# Side-chain swaps in a minibinder for a MoaD/ThiS family protein

The target is a bacterial MoaD/ThiS family protein.

Target sequence: MGQGVRITVRARIVGHIDGRSVHASGEVELKAGITIREFFKRADASMGLKKEKPFKRAFKQGVRPMVLLNGDRIELPEEGTHALTDGDEVTVILALVGG

Starting binder sequence: SPAAGMFASFSKKDLLTVRDAFRETTQFNLDIVENGDGEDRERAERILAILRDYGNAVHVELRKAEAAEAA

Backbone model:
Amino acid sequence: MGQGVRITVRARIVGHIDGRSVHASGEVELKAGITIREFFKRADASMGLKKEKPFKRAFKQGVRPMVLLNGDRIELPEEGTHALTDGDEVTVILALVGG
Amino acid sequence: SPAAGMFASFSKKDLLTVRDAFRETTQFNLDIVENGDGEDRERAERILAILRDYGNAVHVELRKAEAAEAA
Repeated sequence: MGQGVRITVRARIVGHIDGRSVHASGEVELKAGITIREFFKRADASMGLKKEKPFKRAFKQGVRPMVLLNGDRIELPEEGTHALTDGDEVTVILALVGG
Repeated sequence: SPAAGMFASFSKKDLLTVRDAFRETTQFNLDIVENGDGEDRERAERILAILRDYGNAVHVELRKAEAAEAA
């Protein structure tokens, strides 16, 4: 079984929530095969952001974040089933409504 | 600027991607302001104010990255 295979995803989140700046980065260890949707559910805890929960809150308030995967823009939630691989870099920019 | 320094850790590749995305999103919302009304227009105007601030911050970081390459 693949339980012992883990990947590391580098994460960065910037922007504003409730008028406050959010600037955080870190590494998130995950099982291989994890989707970017599941990454958003786990990133807050892994990065020590359980109080603010900026990754969970990125999709609330009727606005969509801008999300880059390895420098390429992706559309969420539509591309949420994309599987992450070791060394992937996810950047989230808050408070934007997608065009 | 509320967005000052927000993009300081971004690579030049990421800055260019974000700049292009901000330009597209700006045009989308300008079309809404021009052709829409009510709540949709008001929301688009608020988004444009945010995009202006974020776009300026990205531009600052792009100028720094370009200067560093020229040195």

All structures here are models, so every effect on binding is a prediction rather than a measurement.

## F7Y+Y54M

Problem: How do F7Y in the binder's N-terminal loop and Y54M in helix 2 affect the starting design?

Solution: The pair is predicted to impair binding, so the start remains the current lead. Binder Phe7 rests against target Ile93, while binder Tyr54 touches target His16, Ile93 and Leu96 and hydrogen-bonds to His16 and the Leu94 backbone. Methionine cannot replicate those bonds, but the variant's placement is uncertain and neither swap is isolated.

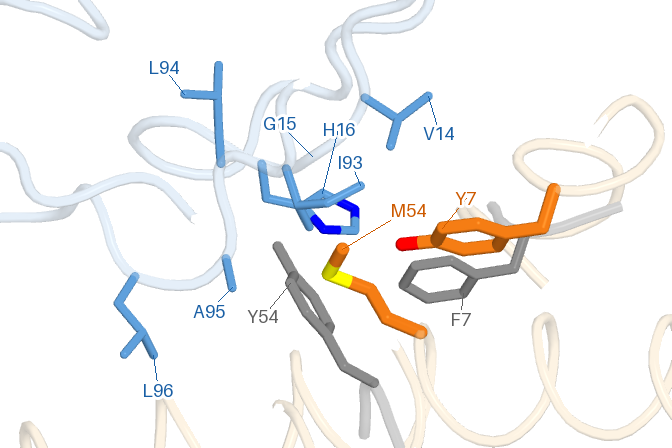
Y54M and F7Y near target His16, Ile93 and Leu96, with old side chains gray, new ones orange and target residues blue. In every panel, a dashed line is a polar contact in that particular model; some don't hold up in repeat predictions, and the text doesn't count them.

## S9Q+D14N

Problem: What follows from S9Q in the loop and D14N in helix 1?

Solution: Predicted binding is essentially unchanged, and neither swap is kept. Gln9 loses Ser9's hydrogen bonds to target Arg12, and three binder aromatics lose contact with target Ile93. Asn14 gives up the Arg12 salt bridge but hydrogen-bonds to target Glu89 and the Gly71 backbone. Removing a negative charge beside Glu89 may offset the losses.

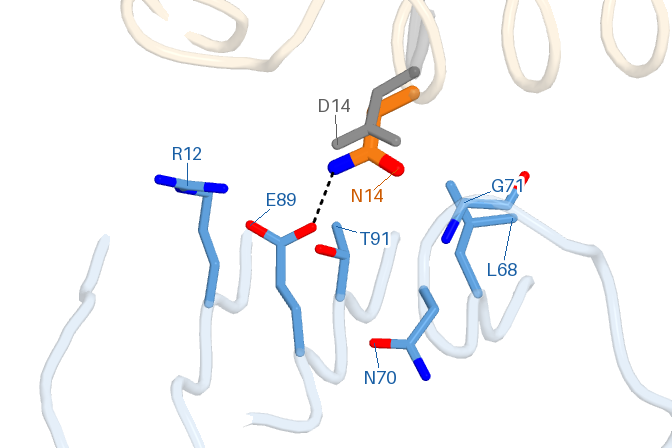
D14N near target Arg12, Gly71 and Glu89.

## A21S+Y54R

Problem: How does the binder fare with A21S in helix 1 and Y54R in helix 2?

Solution: This design is predicted to bind more tightly and becomes the current lead. Ser21 keeps alanine's contacts with target Met66 and Arg73 and adds a hydrogen bond to Arg73. Arg54 loses tyrosine's contacts with target His16 and Ile93 but retains Leu96 and the Leu94 backbone bond. The added bond may help, though either swap could be responsible.

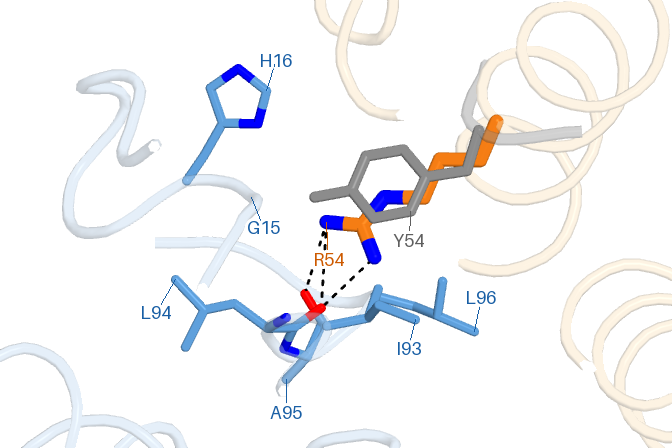
Y54R near target His16, Leu94 and Leu96.

## F10E+V18W

Problem: What happens with F10E in the loop and V18W in helix 1?

Solution: The swaps are computed to be strongly unfavorable and are dropped. Binder Phe10 covers target Arg12, Val14, Thr91 and Ile93, and binder Val18 meets target Met66. No reliable arrangement emerges for the variant. A charge on that largely nonpolar patch, or crowding by tryptophan, could be the cause.

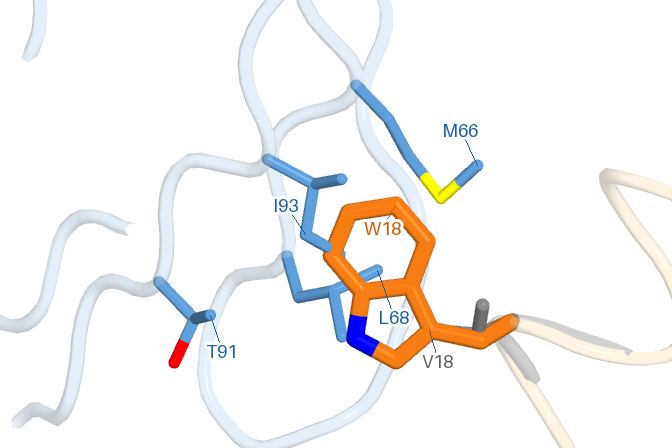
V18W laid onto the earlier pose, near target Met66, Leu68 and Ile93.

## F22I

Problem: Does F22I in helix 1 matter?

Solution: It is computed to be about neutral, so Phe22 stays. The ring touches target Met66, whereas isoleucine makes no consistent contact. Elsewhere, binder Val18 gains target Ile93, while binder Pro2 and Leu51 lose target His16 and Leu96, respectively. The ring appears dispensable.

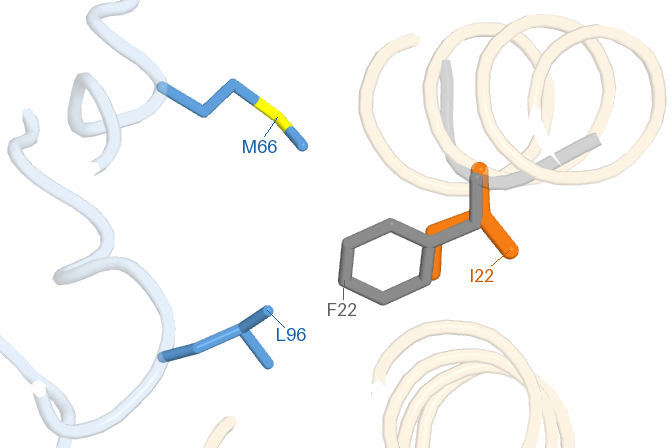
F22I near target Met66 and Leu96.

## P2D+F7S

Problem: What do the loop swaps P2D and F7S do together?

Solution: They are predicted to impair binding severely, and the current lead stands. Binder Pro2 has a backbone hydrogen bond to target His16, and binder Phe7 lies against target Ile93. The variant cannot be placed with confidence. Losing the nonpolar ring or proline's rigidity might explain the result.

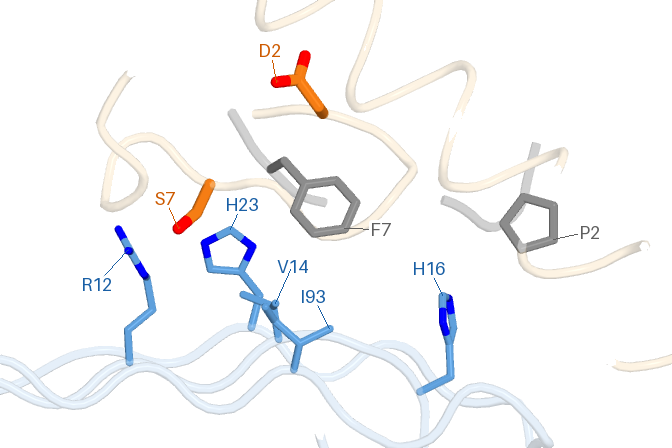
P2D and F7S laid onto the earlier pose, near target His16 and Ile93.

## K13L

Problem: What is the effect of K13L in helix 1?

Solution: The design is predicted to bind far more weakly and is set aside. Binder Lys13 engages a target loop, hydrogen-bonding to the Asn70 backbone, touching Gly71 and forming a salt bridge with Asp72. Leucine's side chain can supply neither polar interaction, a likely reason the model finds no dependable fit.

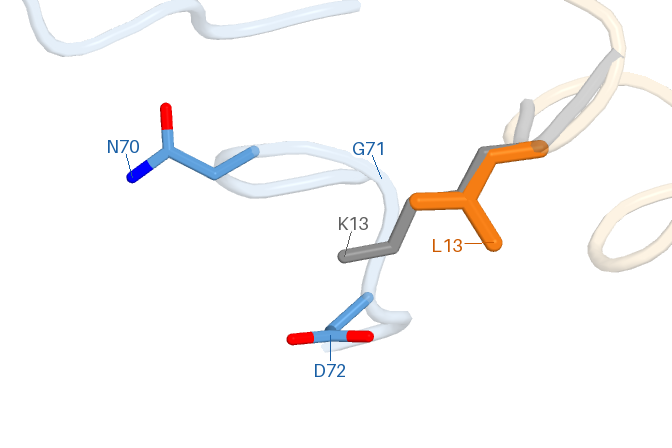
K13L laid onto the earlier pose, near target Asn70, Gly71 and Asp72.

## T25F

Problem: How does T25F in helix 1 change the prediction?

Solution: It is predicted to improve binding and joins the current lead. Threonine only grazes target Leu96, while phenylalanine reaches target Met66 and Arg73. The gain probably comes from covering more surface, since aromatic rings suit both methionine and the flat end of arginine.

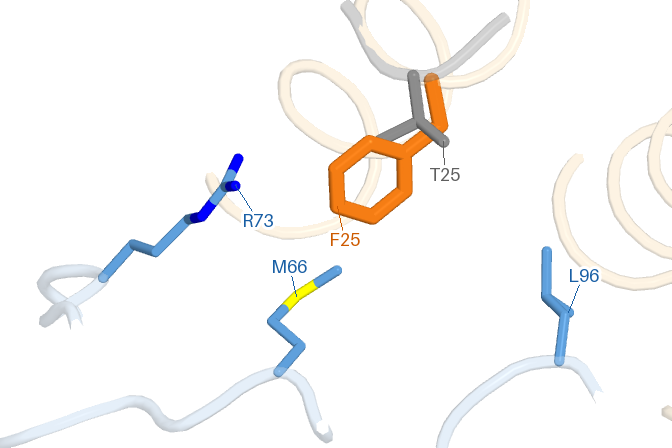
T25F near target Met66, Arg73 and Leu96.

## P2E+F22M

Problem: Where do P2E in the loop and F22M in helix 1 leave the design?

Solution: Computed binding hardly moves, and the current lead is retained. Glu2, like proline here, only skims target His16. Met22 makes less contact with target Met66 than phenylalanine does, again suggesting that the binder depends little on this ring.

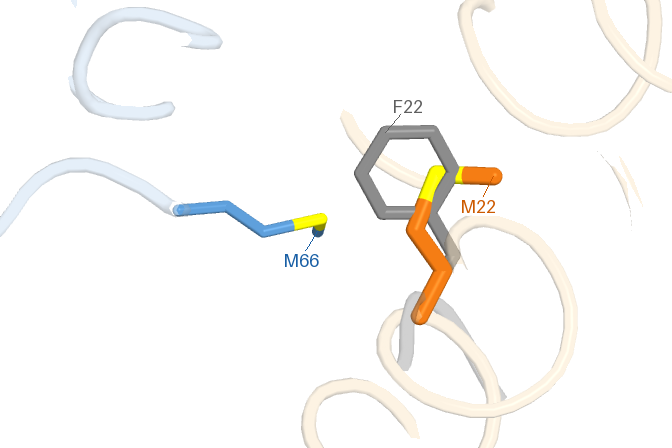
F22M near target Met66.

## P2E+D14E

Problem: What results from P2E in the loop with D14E in helix 1?

Solution: The combination is computed to be favorable, and both swaps enter the current lead. Glu2 remains marginal at target His16. Glu14 keeps aspartate's salt bridge with target Arg12, contact with Leu68 and proximity to the like-charged Glu89, but loses the Gly71 backbone bond. These contacts do not explain the gain, and neither swap is tested alone.

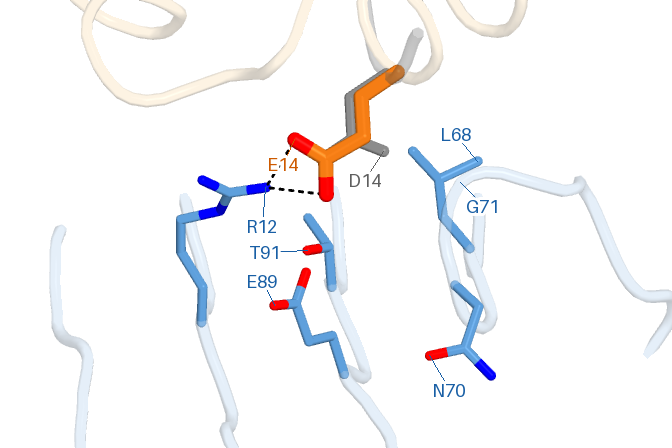
D14E near target Arg12, Leu68 and Glu89.

## V18A+L51F

Problem: How do V18A in helix 1 and L51F in helix 2 compare with the current lead?

Solution: This design is predicted to bind more weakly and goes no further. Binder Val18 fits against target Met66 and Ile93, which alanine scarcely reaches. Neither residue at binder position 51 contacts the target consistently. Lost nonpolar contact may outweigh a new hydrogen bond from binder Glu14 to target Thr91, though Phe51 could act indirectly.

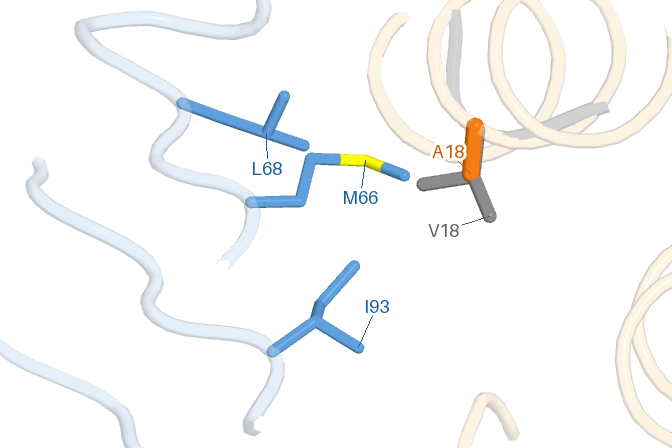
V18A near target Met66 and Ile93.

## T17I+S21E

Problem: What comes of T17I and S21E, both in helix 1?

Solution: The pair is predicted to impair binding greatly and is discarded. Ile17 loses threonine's hydrogen bond to the target Gly71 backbone and most contact with Arg73. Glu21 replaces serine's hydrogen bond to Arg73 with a salt bridge, but binder Glu24 loses its own bridge there. Binder Lys13 also loses target Asn70, and binder Phe25 loses target Met66. One new salt bridge apparently cannot compensate for this disruption.

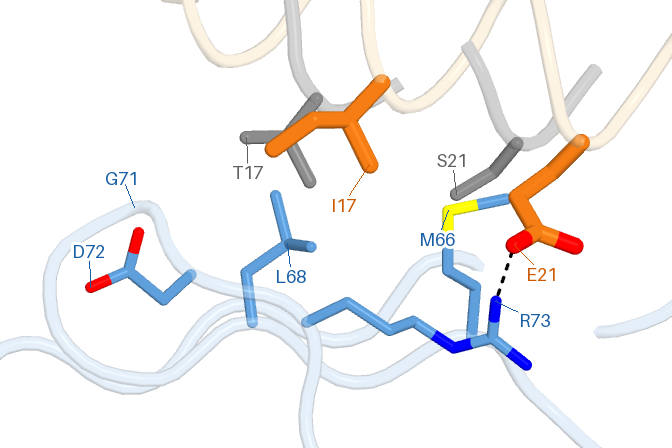
T17I and S21E near target Met66, Gly71 and Arg73.

## S9M+V18M

Problem: How does the binder respond to S9M in the loop and V18M in helix 1?

Solution: The design is predicted to bind much more weakly, so neither swap is adopted. Met9 keeps the backbone bond to target Arg12 but loses serine's side-chain bond. Met18 adds target Leu68 to valine's contacts, and binder Glu14 gains a bond to target Thr91, yet binder Phe10 loses target Ile93. The longer side chain may displace Phe10, although Met9 could also be costly.

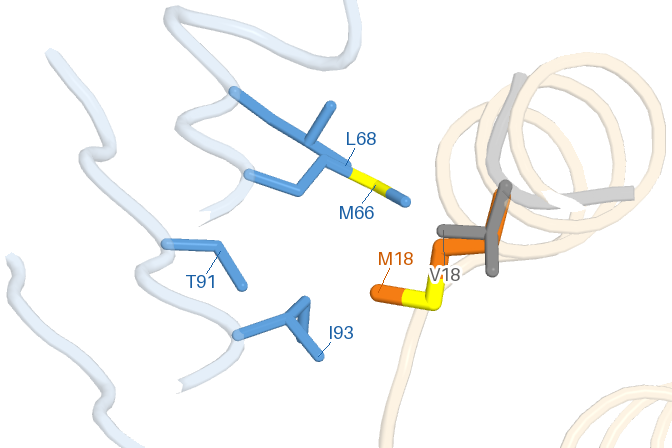
V18M near target Met66, Leu68 and Ile93.

## M6Y

Problem: What does M6Y in the loop do?

Solution: It is computed to be highly unfavorable, so Met6 stays. Methionine lies against target Val14 and Gly15, whereas the variant's position is unresolved. A rigid ring may fit poorly where a flexible chain can follow the surface.

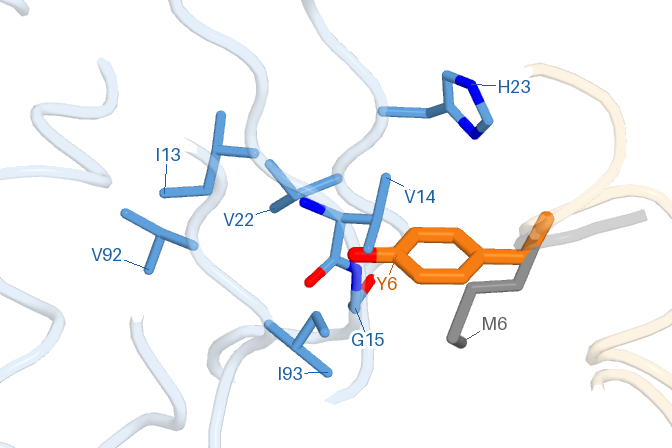
M6Y laid onto the earlier pose, near target Val14, Gly15 and His23.

## F7Y

Problem: What is the effect of the loop swap F7Y on its own?

Solution: It is predicted to impair binding and is not kept. Both rings touch target Ile93, but binder Val18 loses target Met66. The hydroxyl may shift the fit slightly, though the contacts leave the cause unclear.

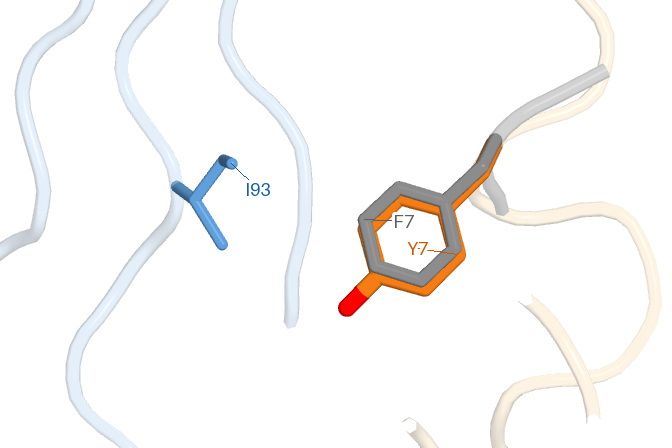
F7Y near target Ile93.

## E24N+R43E

Problem: How do E24N in helix 1 and R43E in helix 2 affect the design?

Solution: They are computed to be unfavorable, leaving the current lead in place. Binder Glu24 forms a salt bridge with target Arg73, and binder Arg43 brushes target Val63. Neither replacement keeps a consistent contact. The lost bridge is a plausible cause, but the charge reversal may also contribute.

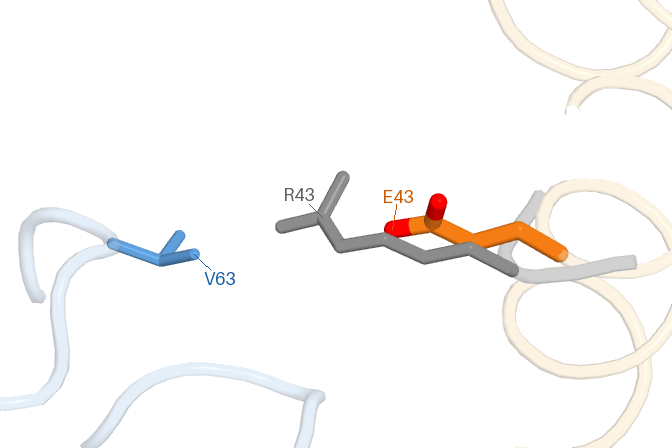
R43E near target Val63.

## What this target wants from a binder

The best design carries P2E+D14E+A21S+T25F+Y54R and is predicted to bind far more tightly than the start, with a confidently modeled interface.

Final binder sequence: SEAAGMFASFSKKELLTVRDSFREFTQFNLDIVENGDGEDRERAERILAILRDRGNAVHVELRKAEAAEAA

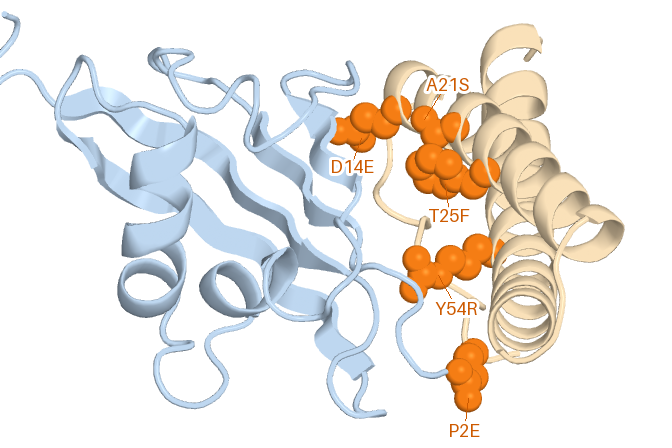
The final complex, with the target pale blue, the binder pale orange and side chains that differ from the start as orange spheres.

The predictions favor nonpolar cover for the target's strands: binder Met6, Phe7 and Phe10 over target Val14 and Ile93, a medium-sized Val18 against Met66 and Ile93, and an aromatic Phe25 against Met66 and Arg73. Binder position 22 is more forgiving.

Around this patch, they favor polar partners. Binder Lys13 and Thr17 engage the target's Asn70–Asp72 stretch, Ser21 and Glu24 meet target Arg73, Ser9 and Glu14 meet target Arg12, and Arg54 bonds to the target's Leu94 backbone.

The clearest swaps to avoid, each tested alone, are leucine at binder position 13 and tyrosine at 6 or 7. Paired swaps also argue, less directly, against polar replacements at 7 or 10, resizing Val18, and disturbing the bonds from positions 17 and 24 to the target's Gly71–Arg73 loop.